# Mutating an antibody Fv against a Vibrio TUDOR domain protein

The target is the hypervirulence associated TUDOR domain-containing protein of Vibrio, or possibly one domain of it. The binder is an antibody Fv, made of a VH and a VL chain.

Target sequence: MKTKRKAEDFKVDQKVSWTSQARGAVTKKSGKVVAIKPVGITSSAYAKANFPNHAKMFDGHLDSRKVTLLVEVPNGNAKPKLYLPYPSTLKDED

Starting design: VH: QVQLVQSGAEVKKPGSSVKVSCKASGGTFRKFAIHWVRQAPGQGLEWMGGILLSLGTTDYNQRFKGRVTITADESTSTAYMELSSLRSEDTAVYYCARTLGYYSPRDALAYWGQGTLVTVSS VL: DIVMTQTPLSLSVTPGQPASISCRSSQSLVNSRGASLLHWYLQKPGQSPQLLIYFAWVRLSGVPDRFSGSGSGTDFTLKISRVEAEDVGVYYCMQSLQTPFTFGQGTKLEIK

In silico complex, binder last:
Amino acid sequence: MKTKRKAEDFKVDQKVSWTSQARGAVTKKSGKVVAIKPVGITSSAYAKANFPNHAKMFDGHLDSRKVTLLVEVPNGNAKPKLYLPYPSTLKDED
Amino acid sequence: QVQLVQSGAEVKKPGSSVKVSCKASGGTFRKFAIHWVRQAPGQGLEWMGGILLSLGTTDYNQRFKGRVTITADESTSTAYMELSSLRSEDTAVYYCARTLGYYSPRDALAYWGQGTLVTVSS
Amino acid sequence: DIVMTQTPLSLSVTPGQPASISCRSSQSLVNSRGASLLHWYLQKPGQSPQLLIYFAWVRLSGVPDRFSGSGSGTDFTLKISRVEAEDVGVYYCMQSLQTPFTFGQGTKLEIK
Repeated sequence: MKTKRKAEDFKVDQKVSWTSQARGAVTKKSGKVVAIKPVGITSSAYAKANFPNHAKMFDGHLDSRKVTLLVEVPNGNAKPKLYLPYPSTLKDED
Repeated sequence: QVQLVQSGAEVKKPGSSVKVSCKASGGTFRKFAIHWVRQAPGQGLEWMGGILLSLGTTDYNQRFKGRVTITADESTSTAYMELSSLRSEDTAVYYCARTLGYYSPRDALAYWGQGTLVTVSS
Repeated sequence: DIVMTQTPLSLSVTPGQPASISCRSSQSLVNSRGASLLHWYLQKPGQSPQLLIYFAWVRLSGVPDRFSGSGSGTDFTLKISRVEAEDVGVYYCMQSLQTPFTFGQGTKLEIK
């Protein structure tokens, strides 16, 4: 059985990628871990406090008891995007 | 659950050194920072320095002019603060504190030890 | 070093009444991502400091909702909507934008 990585197995500034599926299409995203959210706050509130100038690409209102990874993806000249990928789906990049 | 337990009170003579320990439980020791803050009797809080093993960083308040050495032992999950060339003005309660998040040496200090009284008298 | 100035230094409050504590920094506490690296602590008599509010306004889990933080840049406020006896102690603001981390002088809250 493969050991799945948890959020706390990552470090800030680590480059990562993952795939997501919507409507049958697979999309690869690449970004940088910018925070490891502690328990005791929702991801939505944490992002609002720490990344007020990012576009949130997640809901994150029900996860106050979880440690989550916030991953930044560039967005051209617009606000960078902030995602909550599952840690187990992440691949390391250089 | 996060808990920081410090070594006991010490009485020291001027010119000697003191080394205070801080054993942390809860979480992954090398991934969060341990900071040291002191409080002289009746006074406010003064940051002394901090260490984060996974980033290889140790920072000091230059006010102490190299008298402070902060180290950590991952195998025992214990941080240490050594203050040398003690003066009577170094009489204080010394606290260790842990950051809230991982890999964030400049985070809020969320968890505090019980404090260690160091008394420097001749 | 960033200087942190608290006002008032002492505050006597009738139970049930509001309290407000100001903290001002000698320079902006906003980091490159727009977050304010300003935190509030309470030190109850005979105890270690405890974190109440981090990043200017986020309440730590377990802190009563009568505590709130606000402000950005150089001016920050901690408010207690209805002071209770257990709120007695010394309140400190702290900046963590740059080393050395620095604290305000403290505000002693007493019950009148």

Residues are numbered sequentially along each chain, not by an antibody scheme. Every structure and effect reported here rests on a computed prediction of the interface, not on measurement.

The site on the target has two parts. VH meets the stretch from Glu8 to Val12, along with Ile36 and Pro38. VL covers loop residues Gly40 and Ile41, the helix bearing Ala45 to Asn50, and Phe51 just beyond. Each trial mutates the working design, meaning the best one so far.

## Trial 1: VH Tyr103 to Gly, VL Val58 to Leu

Carrying these two mutations, the Fv is predicted to bind worse than the starting design. VH Tyr103 lies against target Lys11, Val12 and Ile36, whereas glycine only grazes Val12. VL Leu58 keeps target Ile41 and reaches Ala45 and Ala49, while VL Phe55 loses Ala49. The longer reach probably fails to repay the missing ring, and neither mutation is kept.

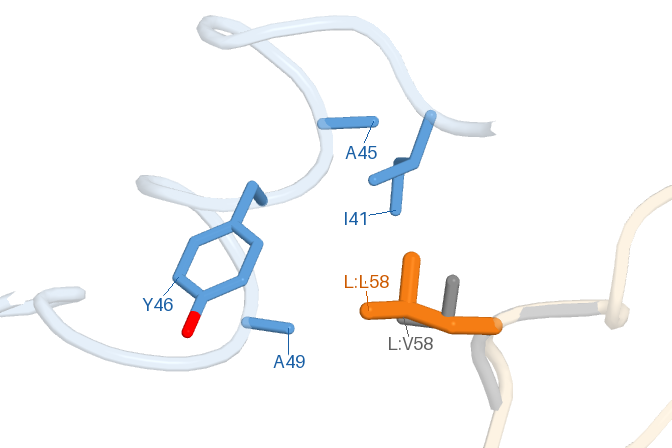
VL Val58 to Leu, with the old side chain gray, the new one orange, and target Ile41, Ala45, Tyr46 and Ala49 blue. The close-ups each come from a single predicted structure, whose polar contacts are dashed; the text follows the consensus of the predictions, so the two can differ.

## Trial 2: VH Tyr102 to Thr, VH Tyr103 to Leu, VL Val58 to Met

These mutations, applied together, yield a far looser predicted binder and are discarded. The two VH rings that cover target Glu8, Lys11, Val12 and Ile36 give way to smaller side chains, and the VL partner of target Ile41 lengthens. The variant cannot be placed reliably, so lost aromatic surface is only a plausible cause.

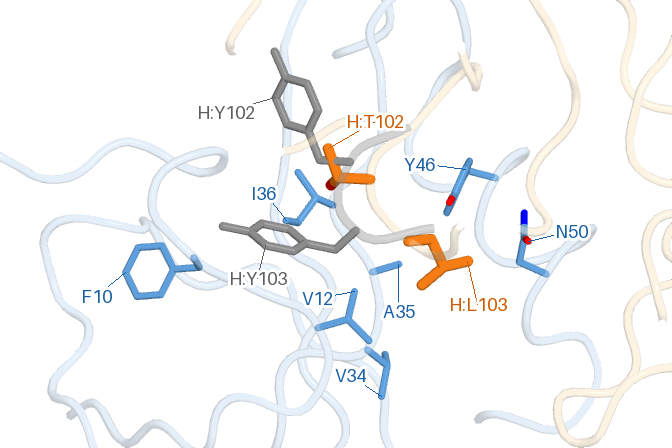
VH Tyr102 to Thr and Tyr103 to Leu, overlaid on the working design's pose, with target Phe10, Val12, Ile36 and Tyr46.

## Trial 3: VH Tyr103 to Ile, VL Arg33 to Tyr, VL Tyr54 to Leu

This triple mutation compromises predicted affinity and is dropped. Besides removing the VH ring beside target Val12, it replaces VL Arg33, which rests on target Phe51, and VL framework residue Tyr54, which meets target Ile41. Branched side chains may stand in poorly for flat rings, but the new contacts are too uncertain to tell.

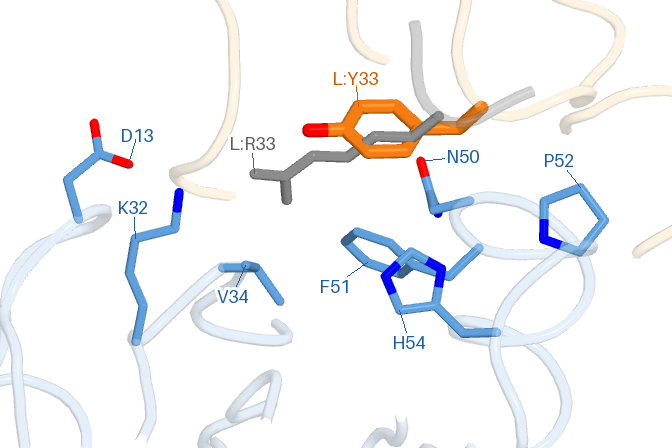
VL Arg33 to Tyr near target Asn50, Phe51, Pro52 and His54.

## Trial 4: VL Ala35 to Thr, VL Trp57 to Leu

Carrying this pair, the modelled complex appears far less stable, and the working design stands. Both original residues touch the target helix, VL Ala35 at Asn50 and VL Trp57 at Lys48 and Ala49. No dependable binding mode emerges. Threonine may crowd one spot while leucine underfills the other.

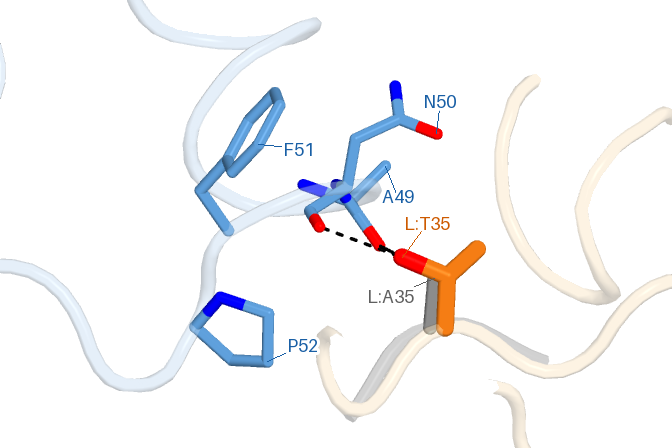
VL Ala35 to Thr beside target Ala49, Asn50, Phe51 and Pro52.

## Trial 5: VH Leu100 to Val, VH Tyr103 to Pro, VL Ser61 to Tyr

The takeaway for these three mutations is that predicted binding deteriorates sharply, so none is retained. In the working design, VH Leu100 meets target Pro38, VH Tyr103 covers the patch around target Val12, and VL Ser61 sits against target Gly40. The variant's position is unresolved, though proline could distort CDR-H3, and tyrosine may be too large so near the target backbone.

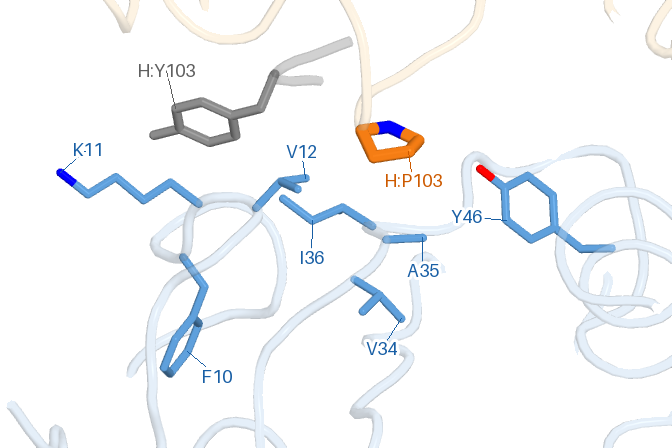
VH Tyr103 to Pro, overlaid on the working design's pose, with target Phe10, Lys11, Val12 and Ile36.

## Trial 6: VH Tyr102 to Met, VL Val58 to Pro

Following these mutations, the Fv is predicted to bind more strongly, and both enter the working design. VH Met102 touches target Glu8 and Ile36, as tyrosine does. VL Pro58 keeps target Ile41 and adds Ala49, which VL Phe55 gives up. Flexible methionine may settle better on Ile36, and proline may stiffen CDR-L2, but their shares cannot be separated.

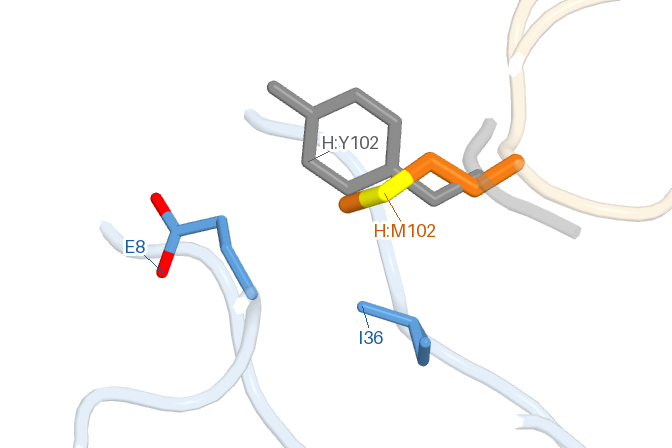
VH Tyr102 to Met with target Glu8 and Ile36.

## Trial 7: VL Ala35 to Leu, VL Trp57 to Tyr

Carrying these two mutations, the Fv is expected to bind far worse than the working design, which stays unchanged. There, VL Trp57 now spans target Ala45, Lys48 and Ala49, while VL Ala35 adjoins target Asn50. The variant has no trustworthy placement. As in trial 4, VL position 35 grows while 57 shrinks, and either could spoil the fit to the helix.

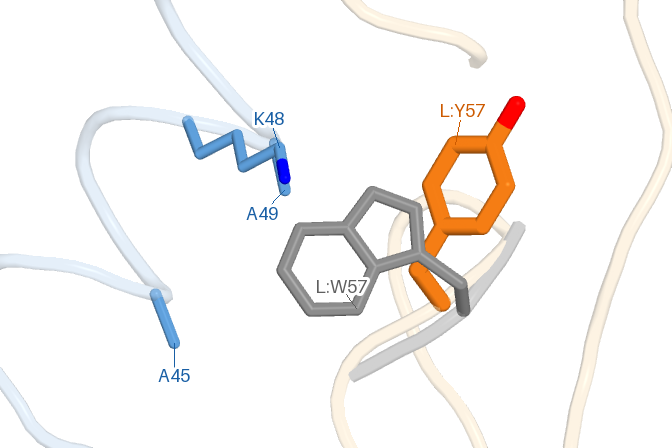
VL Trp57 to Tyr, overlaid on the working design's pose, with target Ala45, Lys48 and Ala49.

## Trial 8: VH Tyr103 to Glu, VL Ser61 to Asp

These mutations, applied to the working design, yield a tighter predicted binder and are carried forward. VH Glu103 gives up target Ile36 but stays against Lys11 and Val12, and it hydrogen bonds to the Val12 backbone. VL Asp61 remains on target Gly40, adding a hydrogen bond between their backbones and another to target Ser64. VH Lys31 also gains one to the backbone of target Phe10.

Carboxylates are good hydrogen bond acceptors, which probably suits these target loops. The positive charge of target Lys11 may help too, although no salt bridge to it appears.

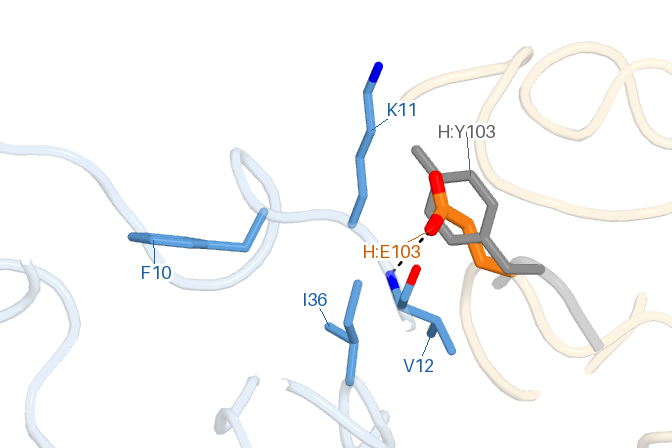
VH Tyr103 to Glu with target Phe10, Lys11, Val12 and Ile36.

## Trial 9: VH Leu52 to Ile, VH Gly101 to Ala

This double mutation boosts predicted affinity and is kept. VH Gly101 only brushes target Ile36 and Pro38, whereas alanine rests against Pro38. Its methyl group may fill a small gap and restrain the loop. VH position 52 has no lasting target contact before or after, though an indirect contribution remains possible.

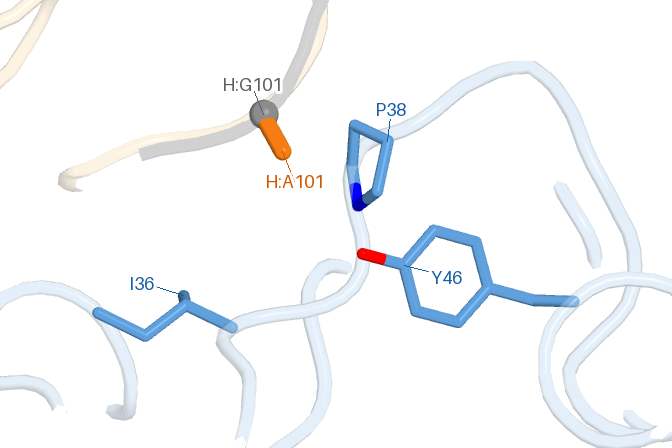
VH Gly101 to Ala with target Ile36, Pro38 and Tyr46.

## Trial 10: VH Met102 to Tyr, VL Pro58 to Val

Carrying these two reversions, the modelled complex appears less stable, so methionine and proline stay. VH Tyr102 meets the same target residues, Glu8 and Ile36, while VL Val58 holds target Ile41 but loses Ala49. VL Tyr54 and Phe55 pick up target Tyr46 and Ala49 respectively, without rescuing the design. This supports trial 6 in a new background and suggests that the quality of the fit matters more than added contacts.

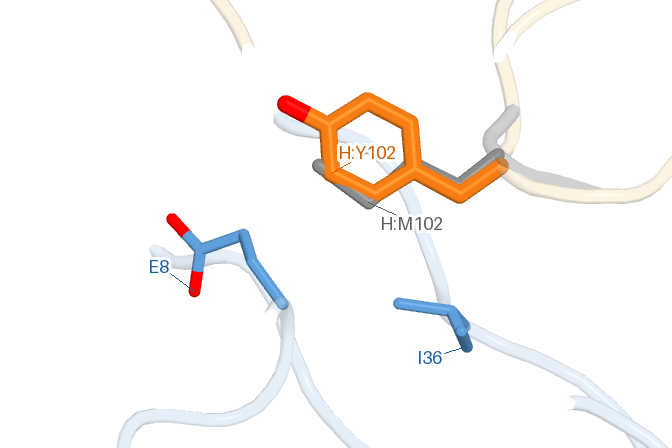
VH Met102 to Tyr with target Glu8 and Ile36.

## Trial 11: VL Ala35 to Thr, VL Arg59 to Asn, VL Leu60 to Asn

For this set, the takeaway is a steep fall in predicted binding, and it is discarded. VL Arg59 and Leu60 only skim target Gly40, while VL Ala35 sits on target Asn50. The new interface is undefined. Threonine, shared with trial 4, is a natural suspect, but the asparagines could also reshape CDR-L2.

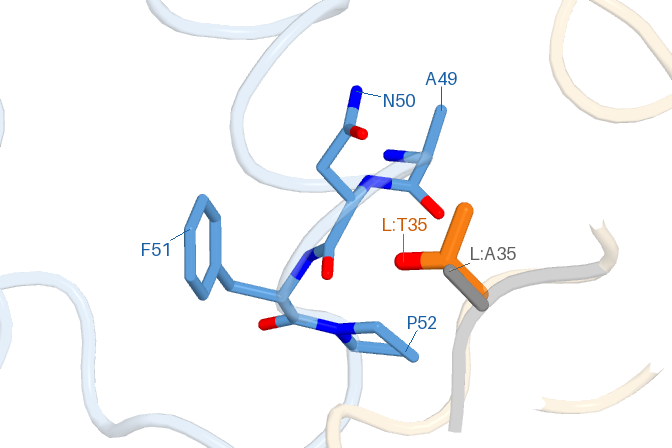
VL Ala35 to Thr, overlaid on the working design's pose, with target Ala49, Asn50, Phe51 and Pro52.

## Trial 12: VL Arg33 to Gln, VL Phe55 to Leu

Following this pair, the Fv is expected to bind much more weakly, and neither mutation is adopted. VL Arg33 lies on target Phe51 and VL Phe55 on target Asn50. Their broad, flat groups may cover the end of the helix better than the smaller replacements, although the variant gives no reliable structure to check.

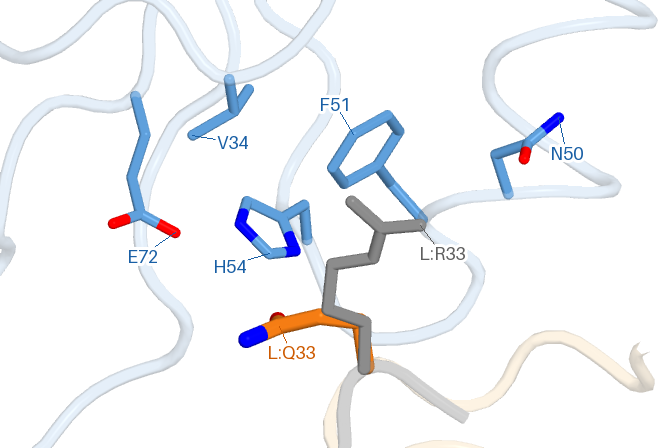
VL Arg33 to Gln, overlaid on the working design's pose, with target Val34, Asn50, Phe51, His54 and Glu72.

## Trial 13: VH Glu103 to Leu, VL Gly34 to Tyr

Carrying these mutations, the Fv is predicted to bind far worse, and the working design stands. Leucine's side chain cannot hydrogen bond to the backbone of target Val12 as a glutamate's can. VL Gly34 just reaches target Pro52 and Asn53, where tyrosine might clash or bend CDR-L1. With the variant's placement in doubt, both explanations are conjecture.

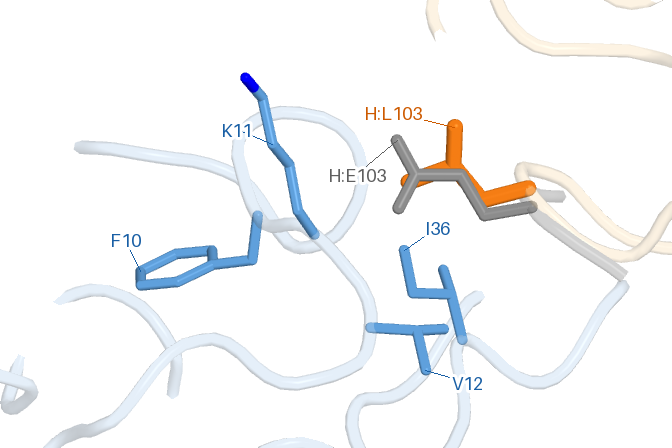
VH Glu103 to Leu with target Phe10, Lys11, Val12 and Ile36.

## Trial 14: VH Met102 to Val, VL Ala35 to Arg

This pair, applied to the working design, yields a much looser predicted binder and is dropped. No clear arrangement emerges. Valine, short and branched like the threonine of trial 2, may not bridge target Glu8 and Ile36 as methionine does. Arginine may overfill the space beside target Asn50.

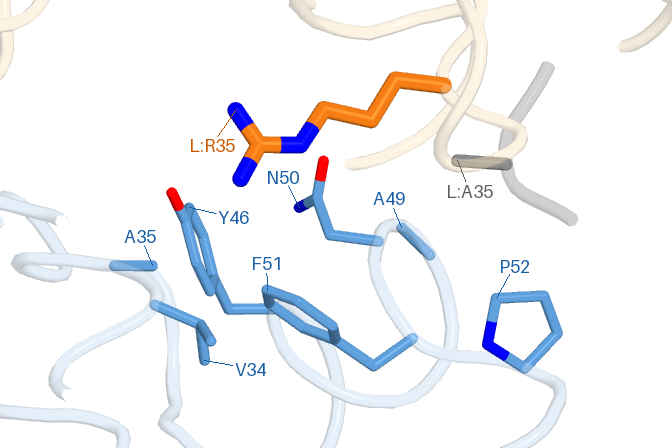
VL Ala35 to Arg near target Tyr46, Ala49, Asn50, Phe51 and Pro52.

## Trial 15: VH Leu55 to Ser, VH Glu103 to Asp, VL Phe101 to Tyr

This triple mutation raises predicted affinity and joins the working design. VH Asp103 loses target Lys11 but preserves both the packing and the backbone hydrogen bond at Val12, suggesting that Val12 is the more important partner. VL Tyr54 gains target Tyr46, and VL Phe55 regains target Ala49. Neither VH position 55 nor VL position 101 steadily touches the target before or after, so the contacts leave their roles unexplained.

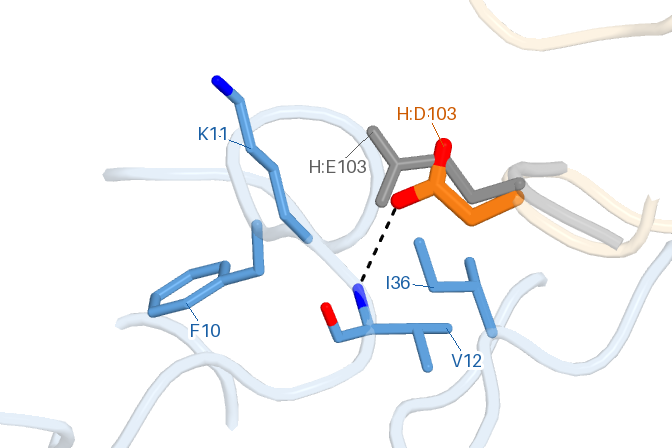
VH Glu103 to Asp with target Phe10, Lys11, Val12 and Ile36.

## Trial 16: VH Asp103 to Trp, VL Ala35 to Trp, VL Asp61 to Leu

Carrying these three mutations, the modelled complex appears far less stable, and none is kept. Hydrophobic residues replace the aspartates that hydrogen bond to target Val12, Gly40 and Ser64, and a bulky indole arrives at the position facing target Asn50. Lost polar bonds and crowding are both plausible, but the variant's contacts cannot be established.

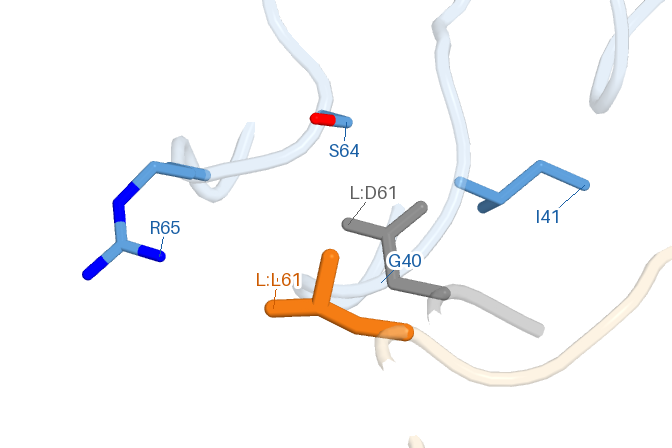
VL Asp61 to Leu with target Gly40, Ile41, Ser64 and Arg65.

## The final design

The best design is that of trial 15, predicted to bind far better than the start. It differs by Ile52, Ser55, Ala101, Met102 and Asp103 in VH, and by Pro58, Asp61 and Tyr101 in VL.

Final sequence: VH: QVQLVQSGAEVKKPGSSVKVSCKASGGTFRKFAIHWVRQAPGQGLEWMGGIILSSGTTDYNQRFKGRVTITADESTSTAYMELSSLRSEDTAVYYCARTLAMDSPRDALAYWGQGTLVTVSS VL: DIVMTQTPLSLSVTPGQPASISCRSSQSLVNSRGASLLHWYLQKPGQSPQLLIYFAWPRLDGVPDRFSGSGSGTDFTLKISRVEAEDVGVYYCMQSLQTPYTFGQGTKLEIK

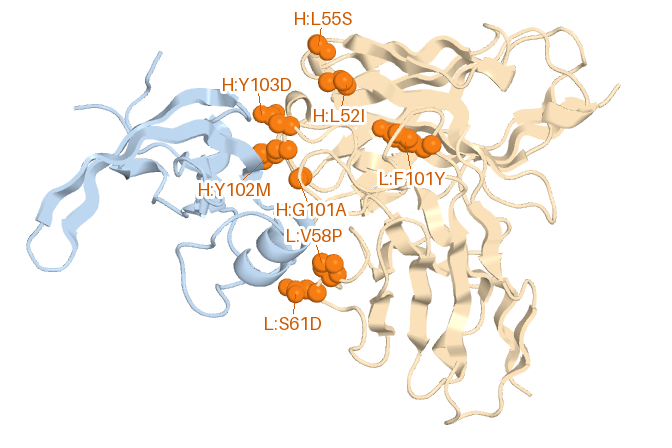
The whole final complex, with the target pale blue, the binder pale orange and side chains that differ from the start as orange spheres.

## What this target wants from a binder

The predictions favor close nonpolar packing flanked by hydrogen bonds to the target's loops. Because every trial combines mutations, the preference at any single position is an inference.

In VH, they favor Leu100 and Ala101 against target Pro38, and a long, flexible Met102 across target Glu8 and Ile36. An acidic residue at VH position 103 engages the backbone of target Val12, while VH Lys31 bonds to that of target Phe10.

In VL, they favor Asp61 beside target Gly40 and Ser64, and a compact Pro58 between target Ile41 and Ala49. The aromatic VL residues Tyr54, Phe55 and Trp57 line the target helix, with the small VL Ala35 at target Asn50 and VL Arg33 on target Phe51.

The most consistent warning is against enlarging VL Ala35, since Thr, Leu, Arg and Trp each accompany a large predicted loss. The predictions also disfavor designs with Thr or Val at VH position 102, with Gly, Pro, Leu, Ile or Trp at VH position 103, with Tyr or Leu at VL position 61, or with smaller replacements for the VL aromatics along the helix.